# A nanobody against archaeal MoaE

The surface that this nanobody covered on archaeal MoaE, a molybdenum cofactor biosynthesis protein, was assembled from exposed strands, adjoining loops and stretches of helix. It mixed aromatic and aliphatic side chains with charged ones.

Target sequence: MIRVTKNDFSVEEELRHLKNPSVGGIVTFVGVVRAESEERLVDSMEIEVYPEMAEKQLQIIRGEAIKKFSVEEILIVHRYGDLMVGDNIVLIAVSARHRDSAFDACRYVIDELKKRVPIWKKEHTPTGACWVEVGRPDEN

Starting nanobody (VHH): QVQLQESGGGLVQAGGSLRLSCAASGSDSSISYGTWYRQAPGKQREWVATMNSSDRKKYASSVEGRFTLSRDNAKNTVYLQMNSLKPEDTAVYYCNLEIDGEEYWGQGTQVTVSS

A model of the two together, with the target as the first chain:
């Protein structure tokens, strides 16, 4: 289940889609806009996406993780557009029979998303705008 | 009428390098997205890499660290530098440029990597 959207989302509402009798655990990662990055105040974040390619790459990453870790379902919701401090950026939720698989898959998905998905984040600060680089120490 | 000209393909031995070029003519507008795809025989077309208008880049995991996107705005051209080529990189490579909200496709250029 993959959605790339400008719209805000409810973590609680999204997680209802993952529950079924065979699920023993759900692991989630929620990325949010921080008020400070690299010792600078962050006013807002702009997220640019190449929408069709982003969805395709997320589907590939989801399929890889399901196969590699044998999890039940992976939900990915990623926002784009103009976000404020404290806004949700991304939800990754993994349902699995066993928690170890769910944790491993969740970590795999977020790490691969940051490397491979054509989604770029620009932070707006009082002194100007900076693109967030992959592998930066305080990157969400 | 916007036209794309792809060049730089060919036959190369494994470990070698090629540089693909994709030049746009017929428009003064800047490129919003420059994307390369590839398609090997009997396979679905695969995304390779994309560059946005601010030169931020993303690569498929299969090419990360070996391929590099760049562009020359004066020539309205996007480049794909392909290093450390492997036989599995053999494919027809397609350029896709978005200019003024419209997508344009190149004709495709063959890249063949021999073992």
């Amino acid at each position: 289940m993959i959605r790339v959207t400008k719209n805000d989302f409810s973590v609680e509402e999204e997680l209802r889609h993952l529950k079924n009798p065979s699920v023993g655990g759900i692991v989630t990662f929620v990325g949010v806009v921080r008020a400070e990055s690299e010792e600078r105040l962050v006013d807002s974040m702009e997220i640019e996406v190449y929408p069709e390619m982003a969805e395709k790459q997320l589907q590939i990453i989801r399929g890889e993780a399901i196969k590699k870790f044998s999890v039940e379902e992976i939900l990915i919701v990623h926002r784009y557009g103009d976000l404020m401090v404290g806004d949700n950026i991304v939800l990754i939720a993994v349902s699995a029979r066993h928690r170890d698989s769910a944790f491993d898959a969740c970590r795999y998905v977020i790490d691969e998303l940051k490397k491979r998905v054509p989604i770029w984040k620009k932070e707006h600060t009082p002194t100007g705008a900076c693109w967030v680089e992959v592998g930066r120490p305080d990157e969400n | 009428q916007v036209q794309l000209q792809e060049s730089g393909g060919g036959l190369v031995q494994a470990g070698g390098s090629l540089r693909l070029s994709c030049a746009a003519s017929g428009s003064d507008s800047s490129i919003s997205y420059g994307t390369w795809y590839r398609q090997a025989p009997g396979k679905q077309r695969e995304w390779v890499a994309t560059m946005n208008s601010s030169d931020r880049k993303k690569y498929a995991s299969s090419v990360e660290g070996r391929f590099t996107l760049s562009r020359d705005n004066a020539k309205n051209t996007v480049y794909l530098q392909m290093n450390s080529l492997k036989p599995e990189d053999t494919a027809v490579y397609y350029c896709n440029l978005e200019i003024d909200g419209e997508e344009y496709w190149g004709q495709g250029t063959q890249v063949t990597v021999s073992s």

All structures and outcomes described here came from computation, so every statement about binding is a prediction rather than a measurement. Residues are numbered sequentially along each chain, not by an antibody scheme. Each design was made from the baseline, the highest-ranking sequence up to that point, and compared with it. Every swap was in the binder.

## The target's E48 and W131 strands

The first design carried Y33M in CDR1. Binder Y33 hydrogen-bonded to the target's E48 and the backbone of V49, and lay against E48, Y50 and W120. The design ranked far lower, and no reliable bound arrangement emerged. Methionine is hydrophobic but has neither a ring nor a hydroxyl, so it probably could not reproduce this combination of packing and hydrogen bonding.

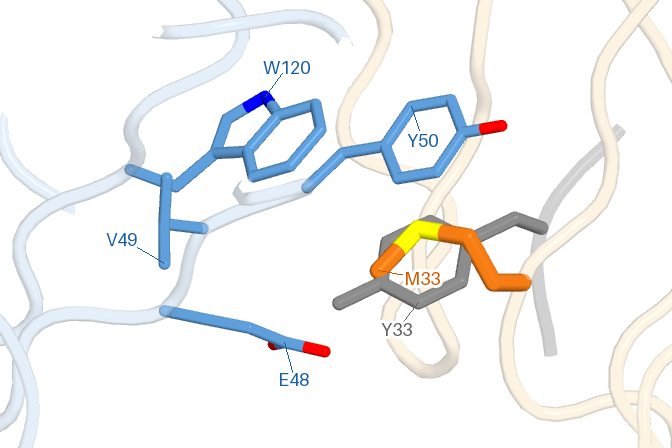
Y33M near target E48, V49, Y50 and W120, with the old side chain gray, the new one orange and target residues blue. These views use one predicted model apiece and draw its polar contacts as dashes; the discussion ignores those that don't recur across predictions.

Next came S54E in CDR2, where the serine rested against target W131. Predicted binding was stronger, and this became the baseline. The glutamate kept that contact, hydrogen-bonded to W131 and formed a salt bridge with target K122, plausibly because its longer, acidic side chain could reach these partners. Elsewhere, binder T35 and Y37 gained hydrogen bonds to target Y50, and binder W47 met target P118.

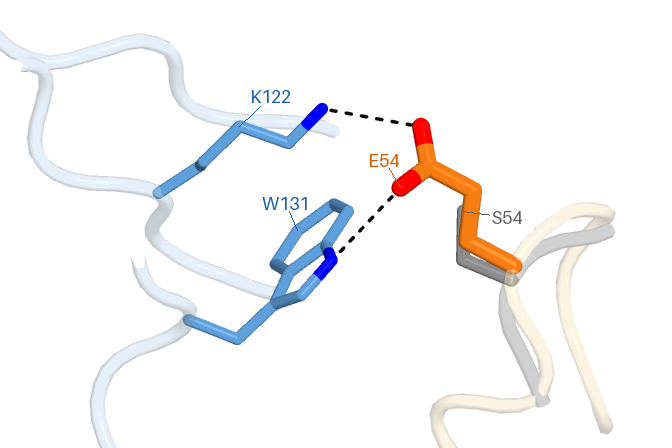
S54E with target K122 and W131.

Y33E, E54Q and R56K were then combined. They altered the tyrosine beside target E48, the new partner of target K122, and a CDR2 arginine that lay against target W120 and W131 and paired with E133. The design was expected to be a far weaker binder and could not be placed with confidence. An acid beside E48 may have been repelled, although the three effects could not be separated.

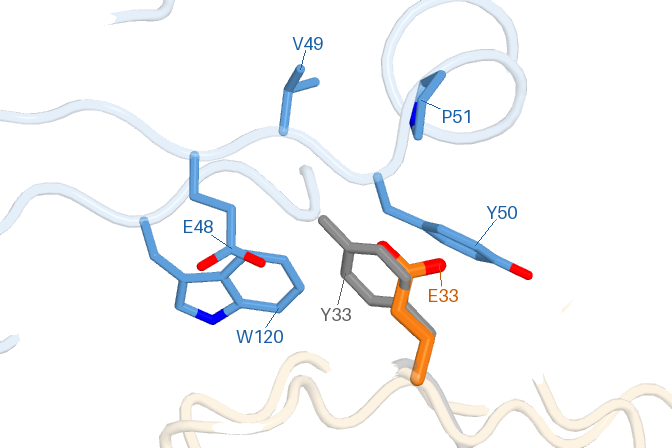
Y33E, laid onto the earlier design's pose, near target E48, Y50 and W120.

N52S shortened a CDR2 asparagine that hydrogen-bonded to target E48 and touched both E48 and W120. This design ranked lower. Serine still met W120 but lost E48, probably for lack of reach. Binder Y33 also stopped packing against E48, and binder T35 lost target Y50, suggesting that the asparagine helped seat its neighbours.

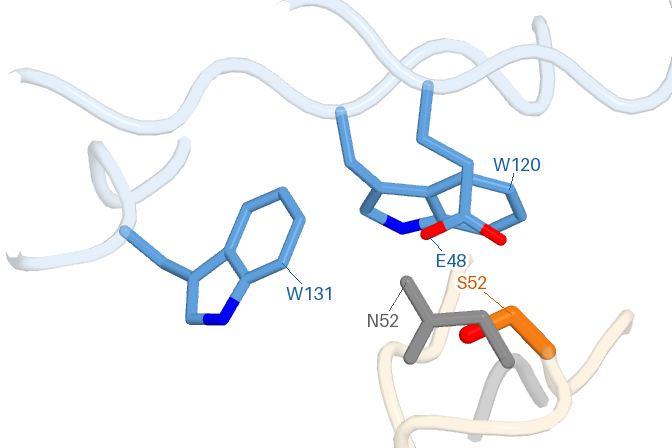
N52S with target E48, W120 and W131.

Another design joined Y33N and N52L, replacing both hydrogen-bond partners of target E48, with N96P at a CDR3 residue that only grazed target Y50. Predicted binding was much weaker, with no dependable pose. Leucine cannot hydrogen-bond through its side chain, asparagine lacks tyrosine's ring, and proline constrains the backbone, so any of them could have contributed.

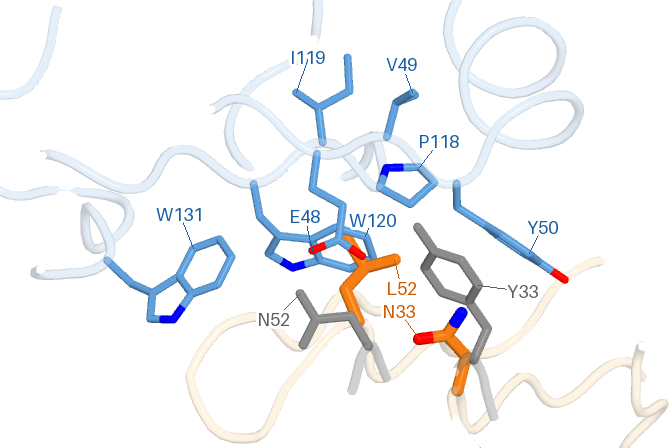
Y33N and N52L, laid onto the earlier design's pose, near target E48, Y50 and W120.

Y33L, N52V and R56F put hydrophobic residues in place of the same E48 partners and of the arginine paired with target E133. The result ranked far lower, and its position on the target was unresolved. Hydrophobic side chains might suit the target's tryptophans, but these presumably left its acidic groups without polar partners.

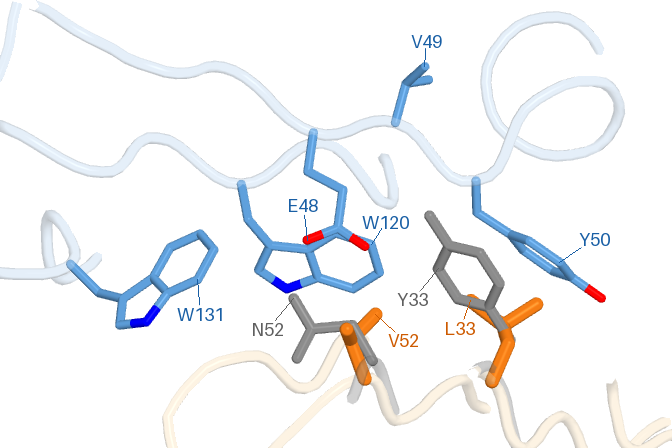
Y33L and N52V, laid onto the earlier design's pose, near target E48, Y50 and W120.

## Around target Y50 and P118

T35I changed a CDR1 threonine that touched target Y50 and hydrogen-bonded to it. Predicted binding was weaker, and the model offered no trustworthy pose. Isoleucine keeps threonine's branched shape but is larger and lacks the hydroxyl, so crowding or the missing hydrogen bond could have been responsible.

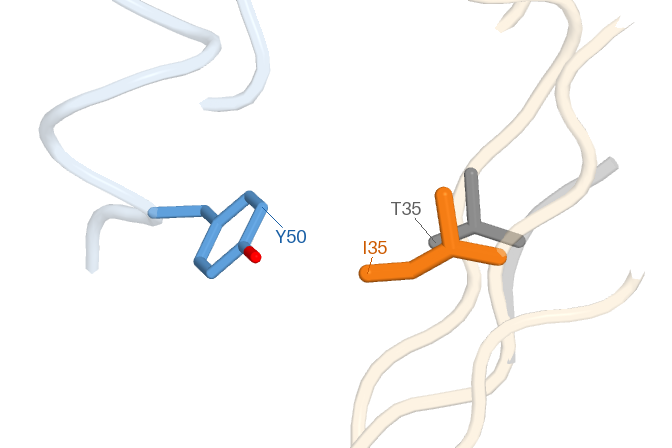
T35I beside target Y50.

The following design carried Y33F, E54S and D55G. These removed the hydroxyl from the tyrosine bonded to target E48 and V49, reverted the glutamate paired with target K122, and replaced a CDR2 aspartate with no lasting contact. It ranked much lower and had no settled placement. Serine 54 had supported a pose in the starting design, which pointed toward the lost hydroxyl or the flexible glycine without isolating either.

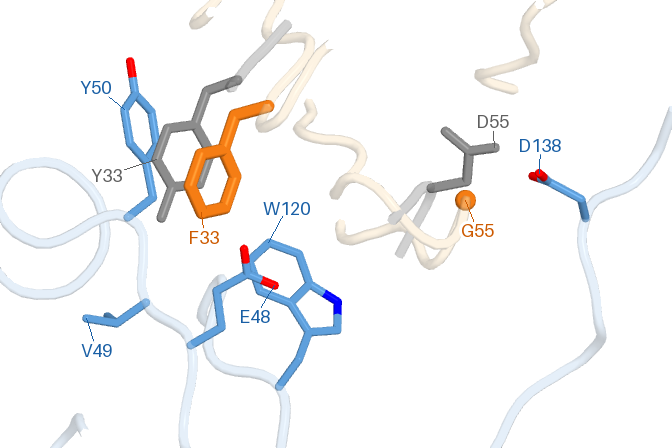
Y33F and D55G with target E48, V49, Y50, W120 and D138.

K57A and K58A in CDR2 were made together with E98L in CDR3. Binder K57 only brushed target W120, and E98 had no persistent contact. K58 hydrogen-bonded to the backbone of target K114 and lay against V117, P118 and W120. The design was expected to be a stronger binder, and all three swaps passed into the baseline.

The pose shifted. A57 still brushed W120, A58 retained P118 and W120, and L98 settled against target Y50. Binder R56 gained a backbone hydrogen bond to W120, while framework S61 met target K115 and bonded to it backbone to backbone. Binder T35 and Y37 lost their hydrogen bonds to Y50. Trimming the lysines may have allowed a closer approach, and leucine suits an aromatic neighbour, but no swap could be credited alone.

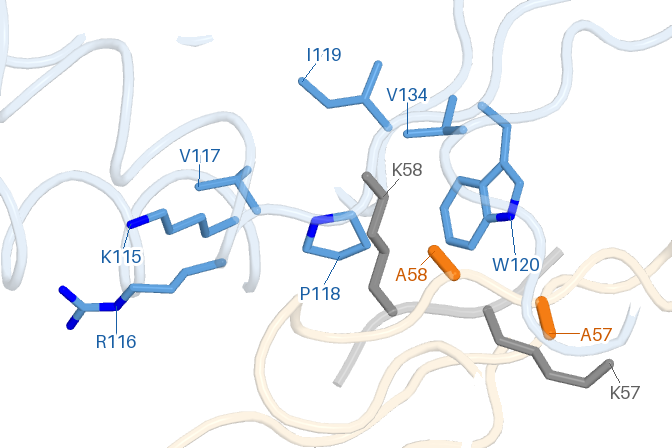
K58A and K57A near target K115, V117, P118 and W120.

R56Y, A58L and E103F followed. In the shifted pose, binder R56 touched target W131 and made its backbone bond to W120, A58 sat against P118 and W120, and E103 in CDR3 hydrogen-bonded to target Y50. Predicted binding was far weaker.

Y56 kept the arginine's contacts, lay against W120 and bonded to the backbone of target V132. L58 added target I119, F103 rested against Y50, and binder E54 regained its salt bridge with K122. However, the hydrogen bond at 103, the S61 backbone bond and the L98 contact disappeared. The added bulk may have disturbed the fit, although the contacts did not clearly explain so large a decline.

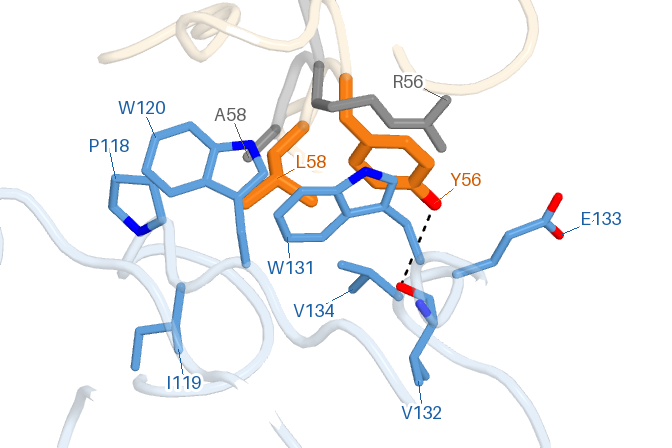
R56Y and A58L near target P118, I119, W120, W131 and V132.

## Target W120 and the binder's outer loops

T35H, T50D and N52F replaced a threonine now only skimming target Y50 and M53, a CDR2 threonine against target W120, and the asparagine bonded to target E48. This combination ranked far lower and yielded no credible complex. Possible causes included a charge buried against W120, crowding by the new rings and the lost bond to E48.

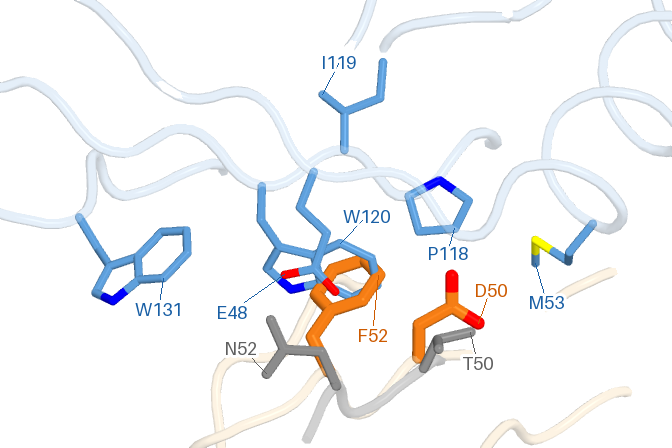
N52F and T50D, laid onto the earlier design's pose, near target E48, M53 and W120.

The next design held T50N, E54D and A58P. Binder T50 touched target W120, E54 by now only grazed K122 and W131, and A58 met P118 and W120. It was expected to be a much weaker binder, and its pose was uncertain. Proline may have distorted the binder's backbone, or asparagine may have suited W120 poorly, but neither was tested alone.

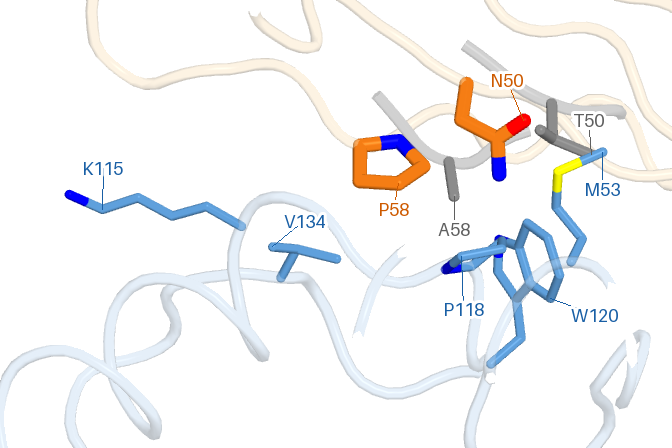
A58P and T50N near target M53, P118 and W120.

D28I and S32E in CDR1, with D100R in CDR3, changed residues that had no sustained contact with the target. The design ranked higher and was adopted as the baseline. The new side chains made no steady contacts either, so direct interactions did not explain the gain. An effect on loop shape or overall charge was possible.

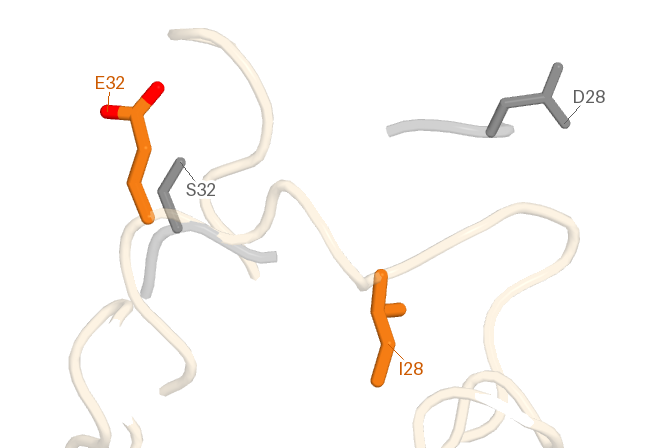
D28I and S32E, with the old binder laid onto the new pose and no target residue close enough to draw.

## The target's E48–E52 segment and its neighbours

Y33W enlarged the residue that still bonded to target E48 and V49 and lay against Y50 and W120. Predicted binding was far weaker, with no convincing placement. Tryptophan is aromatic and can donate a hydrogen bond, so the site appeared to require tyrosine's particular size and hydroxyl position.

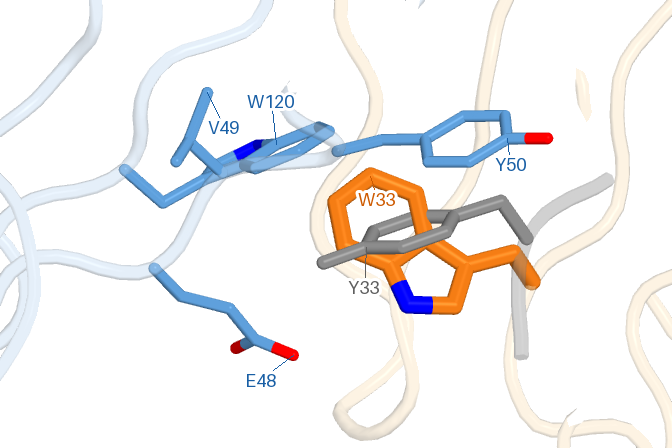
Y33W with target E48, V49, Y50 and W120.

Y33S, T50S and L98T shrank that tyrosine, the threonine against target W120 and the leucine against target Y50. The design ranked far lower and could not be positioned reliably. Together the swaps probably removed too much packing surface, and serine's hydroxyl was unlikely to reach as far as tyrosine's.

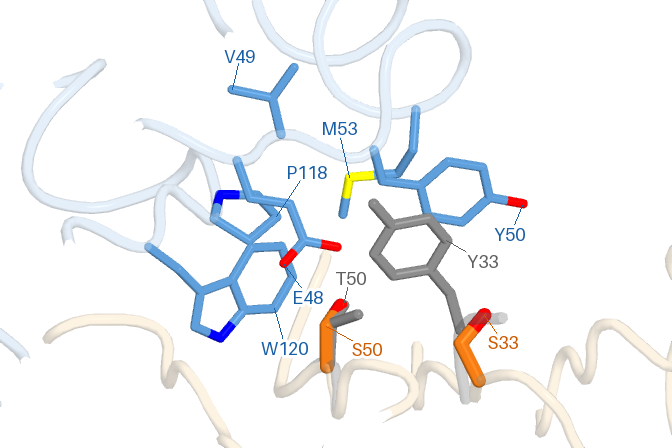
Y33S and T50S, laid onto the earlier design's pose, near target E48, Y50 and W120.

A57I enlarged an alanine in only marginal contact with target W120 and V134. Predicted binding was about the same, and the baseline kept alanine. Isoleucine likewise only brushed W120, suggesting that this side chain pointed mostly away from the interface.

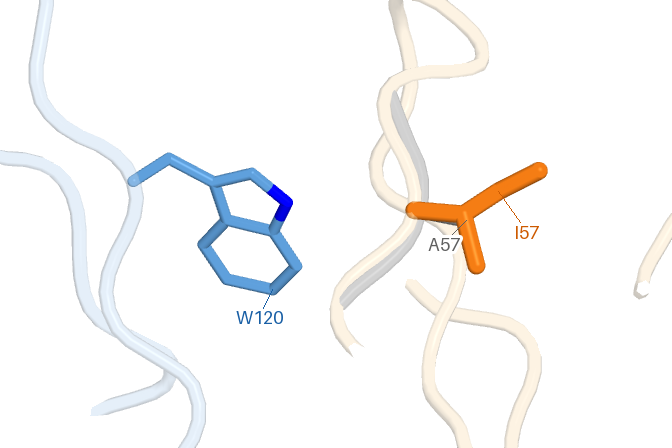
A57I beside target W120.

Y33D, N52S and A58Y altered both binder partners of target E48 and the alanine against target P118 and W120. The design was expected to be a far weaker binder and lacked a well-defined pose. N52S had already lowered the ranking alone, and an acid near E48 or a bulky ring at 58 may have compounded the loss.

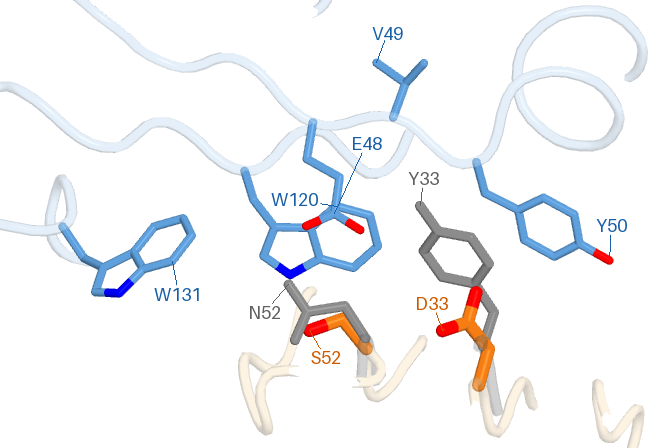
Y33D and N52S, laid onto the earlier design's pose, near target E48, Y50 and W120.

I28S and E32S changed two CDR1 residues without steady contacts, while L98E restored glutamate in place of the leucine against target Y50. The design ranked lower. Neither serine engaged the target. E98 still touched Y50 but sat near target E52, where like charges may have repelled. Binder A58 gained target V134, whereas binder Y37 lost M53 and W47 lost V117. The serines could also have contributed to the decline.

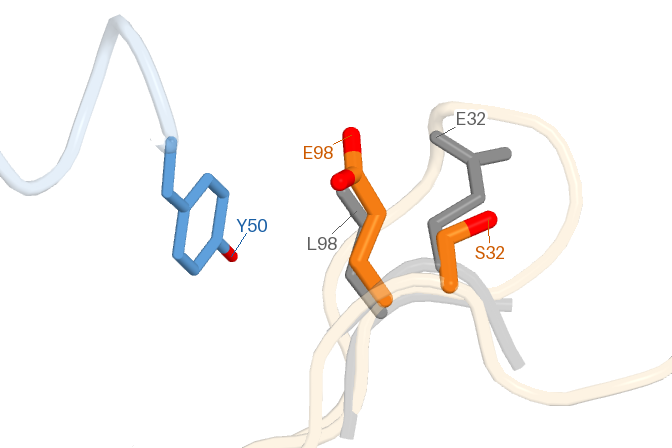
L98E and E32S, with target Y50.

## The complex as a whole

The best design was the baseline carrying D28I, S32E, S54E, K57A, K58A, E98L and D100R. It ranked far higher than the starting nanobody, and its interface was predicted with moderate confidence.

Final sequence: QVQLQESGGGLVQAGGSLRLSCAASGSISSIEYGTWYRQAPGKQREWVATMNSEDRAAYASSVEGRFTLSRDNAKNTVYLQMNSLKPEDTAVYYCNLLIRGEEYWGQGTQVTVSS

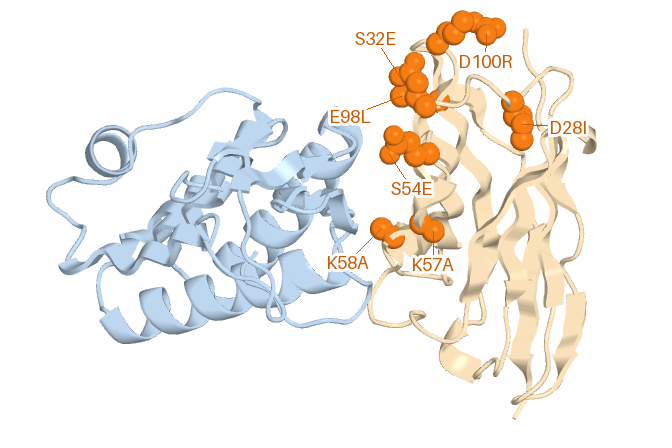
The whole final complex, with the target pale blue, the binder pale orange and side chains that differ from the start as orange spheres.

The predictions favored a binder that met target E48 with neutral hydrogen-bonding side chains while covering Y50 and W120. Tyrosine at binder position 33 did both, and every design replacing it ranked far lower, although only methionine and tryptophan were tested alone. Asparagine was preferred at 52, and threonine at 35 and 50.

Around this centre, the favored design had a small residue at 58 against target P118 and W120, arginine at 56 against W131, and leucine at 98 and glutamate at 103 beside Y50, though none was tested singly. Glutamate at 54 helped when introduced, but its contacts later faded, and 57 accepted alanine or isoleucine. The framework contributed too: Y37 and W47 covered target M53, W47 also met R116 through P118, S61 bonded to K115, and E64 bonded to the backbone of G135.

The predictions argued against stripping E48 of its partners. More tentatively, they disfavored new acids near target E48 or E52, and bulk or proline at binder position 58.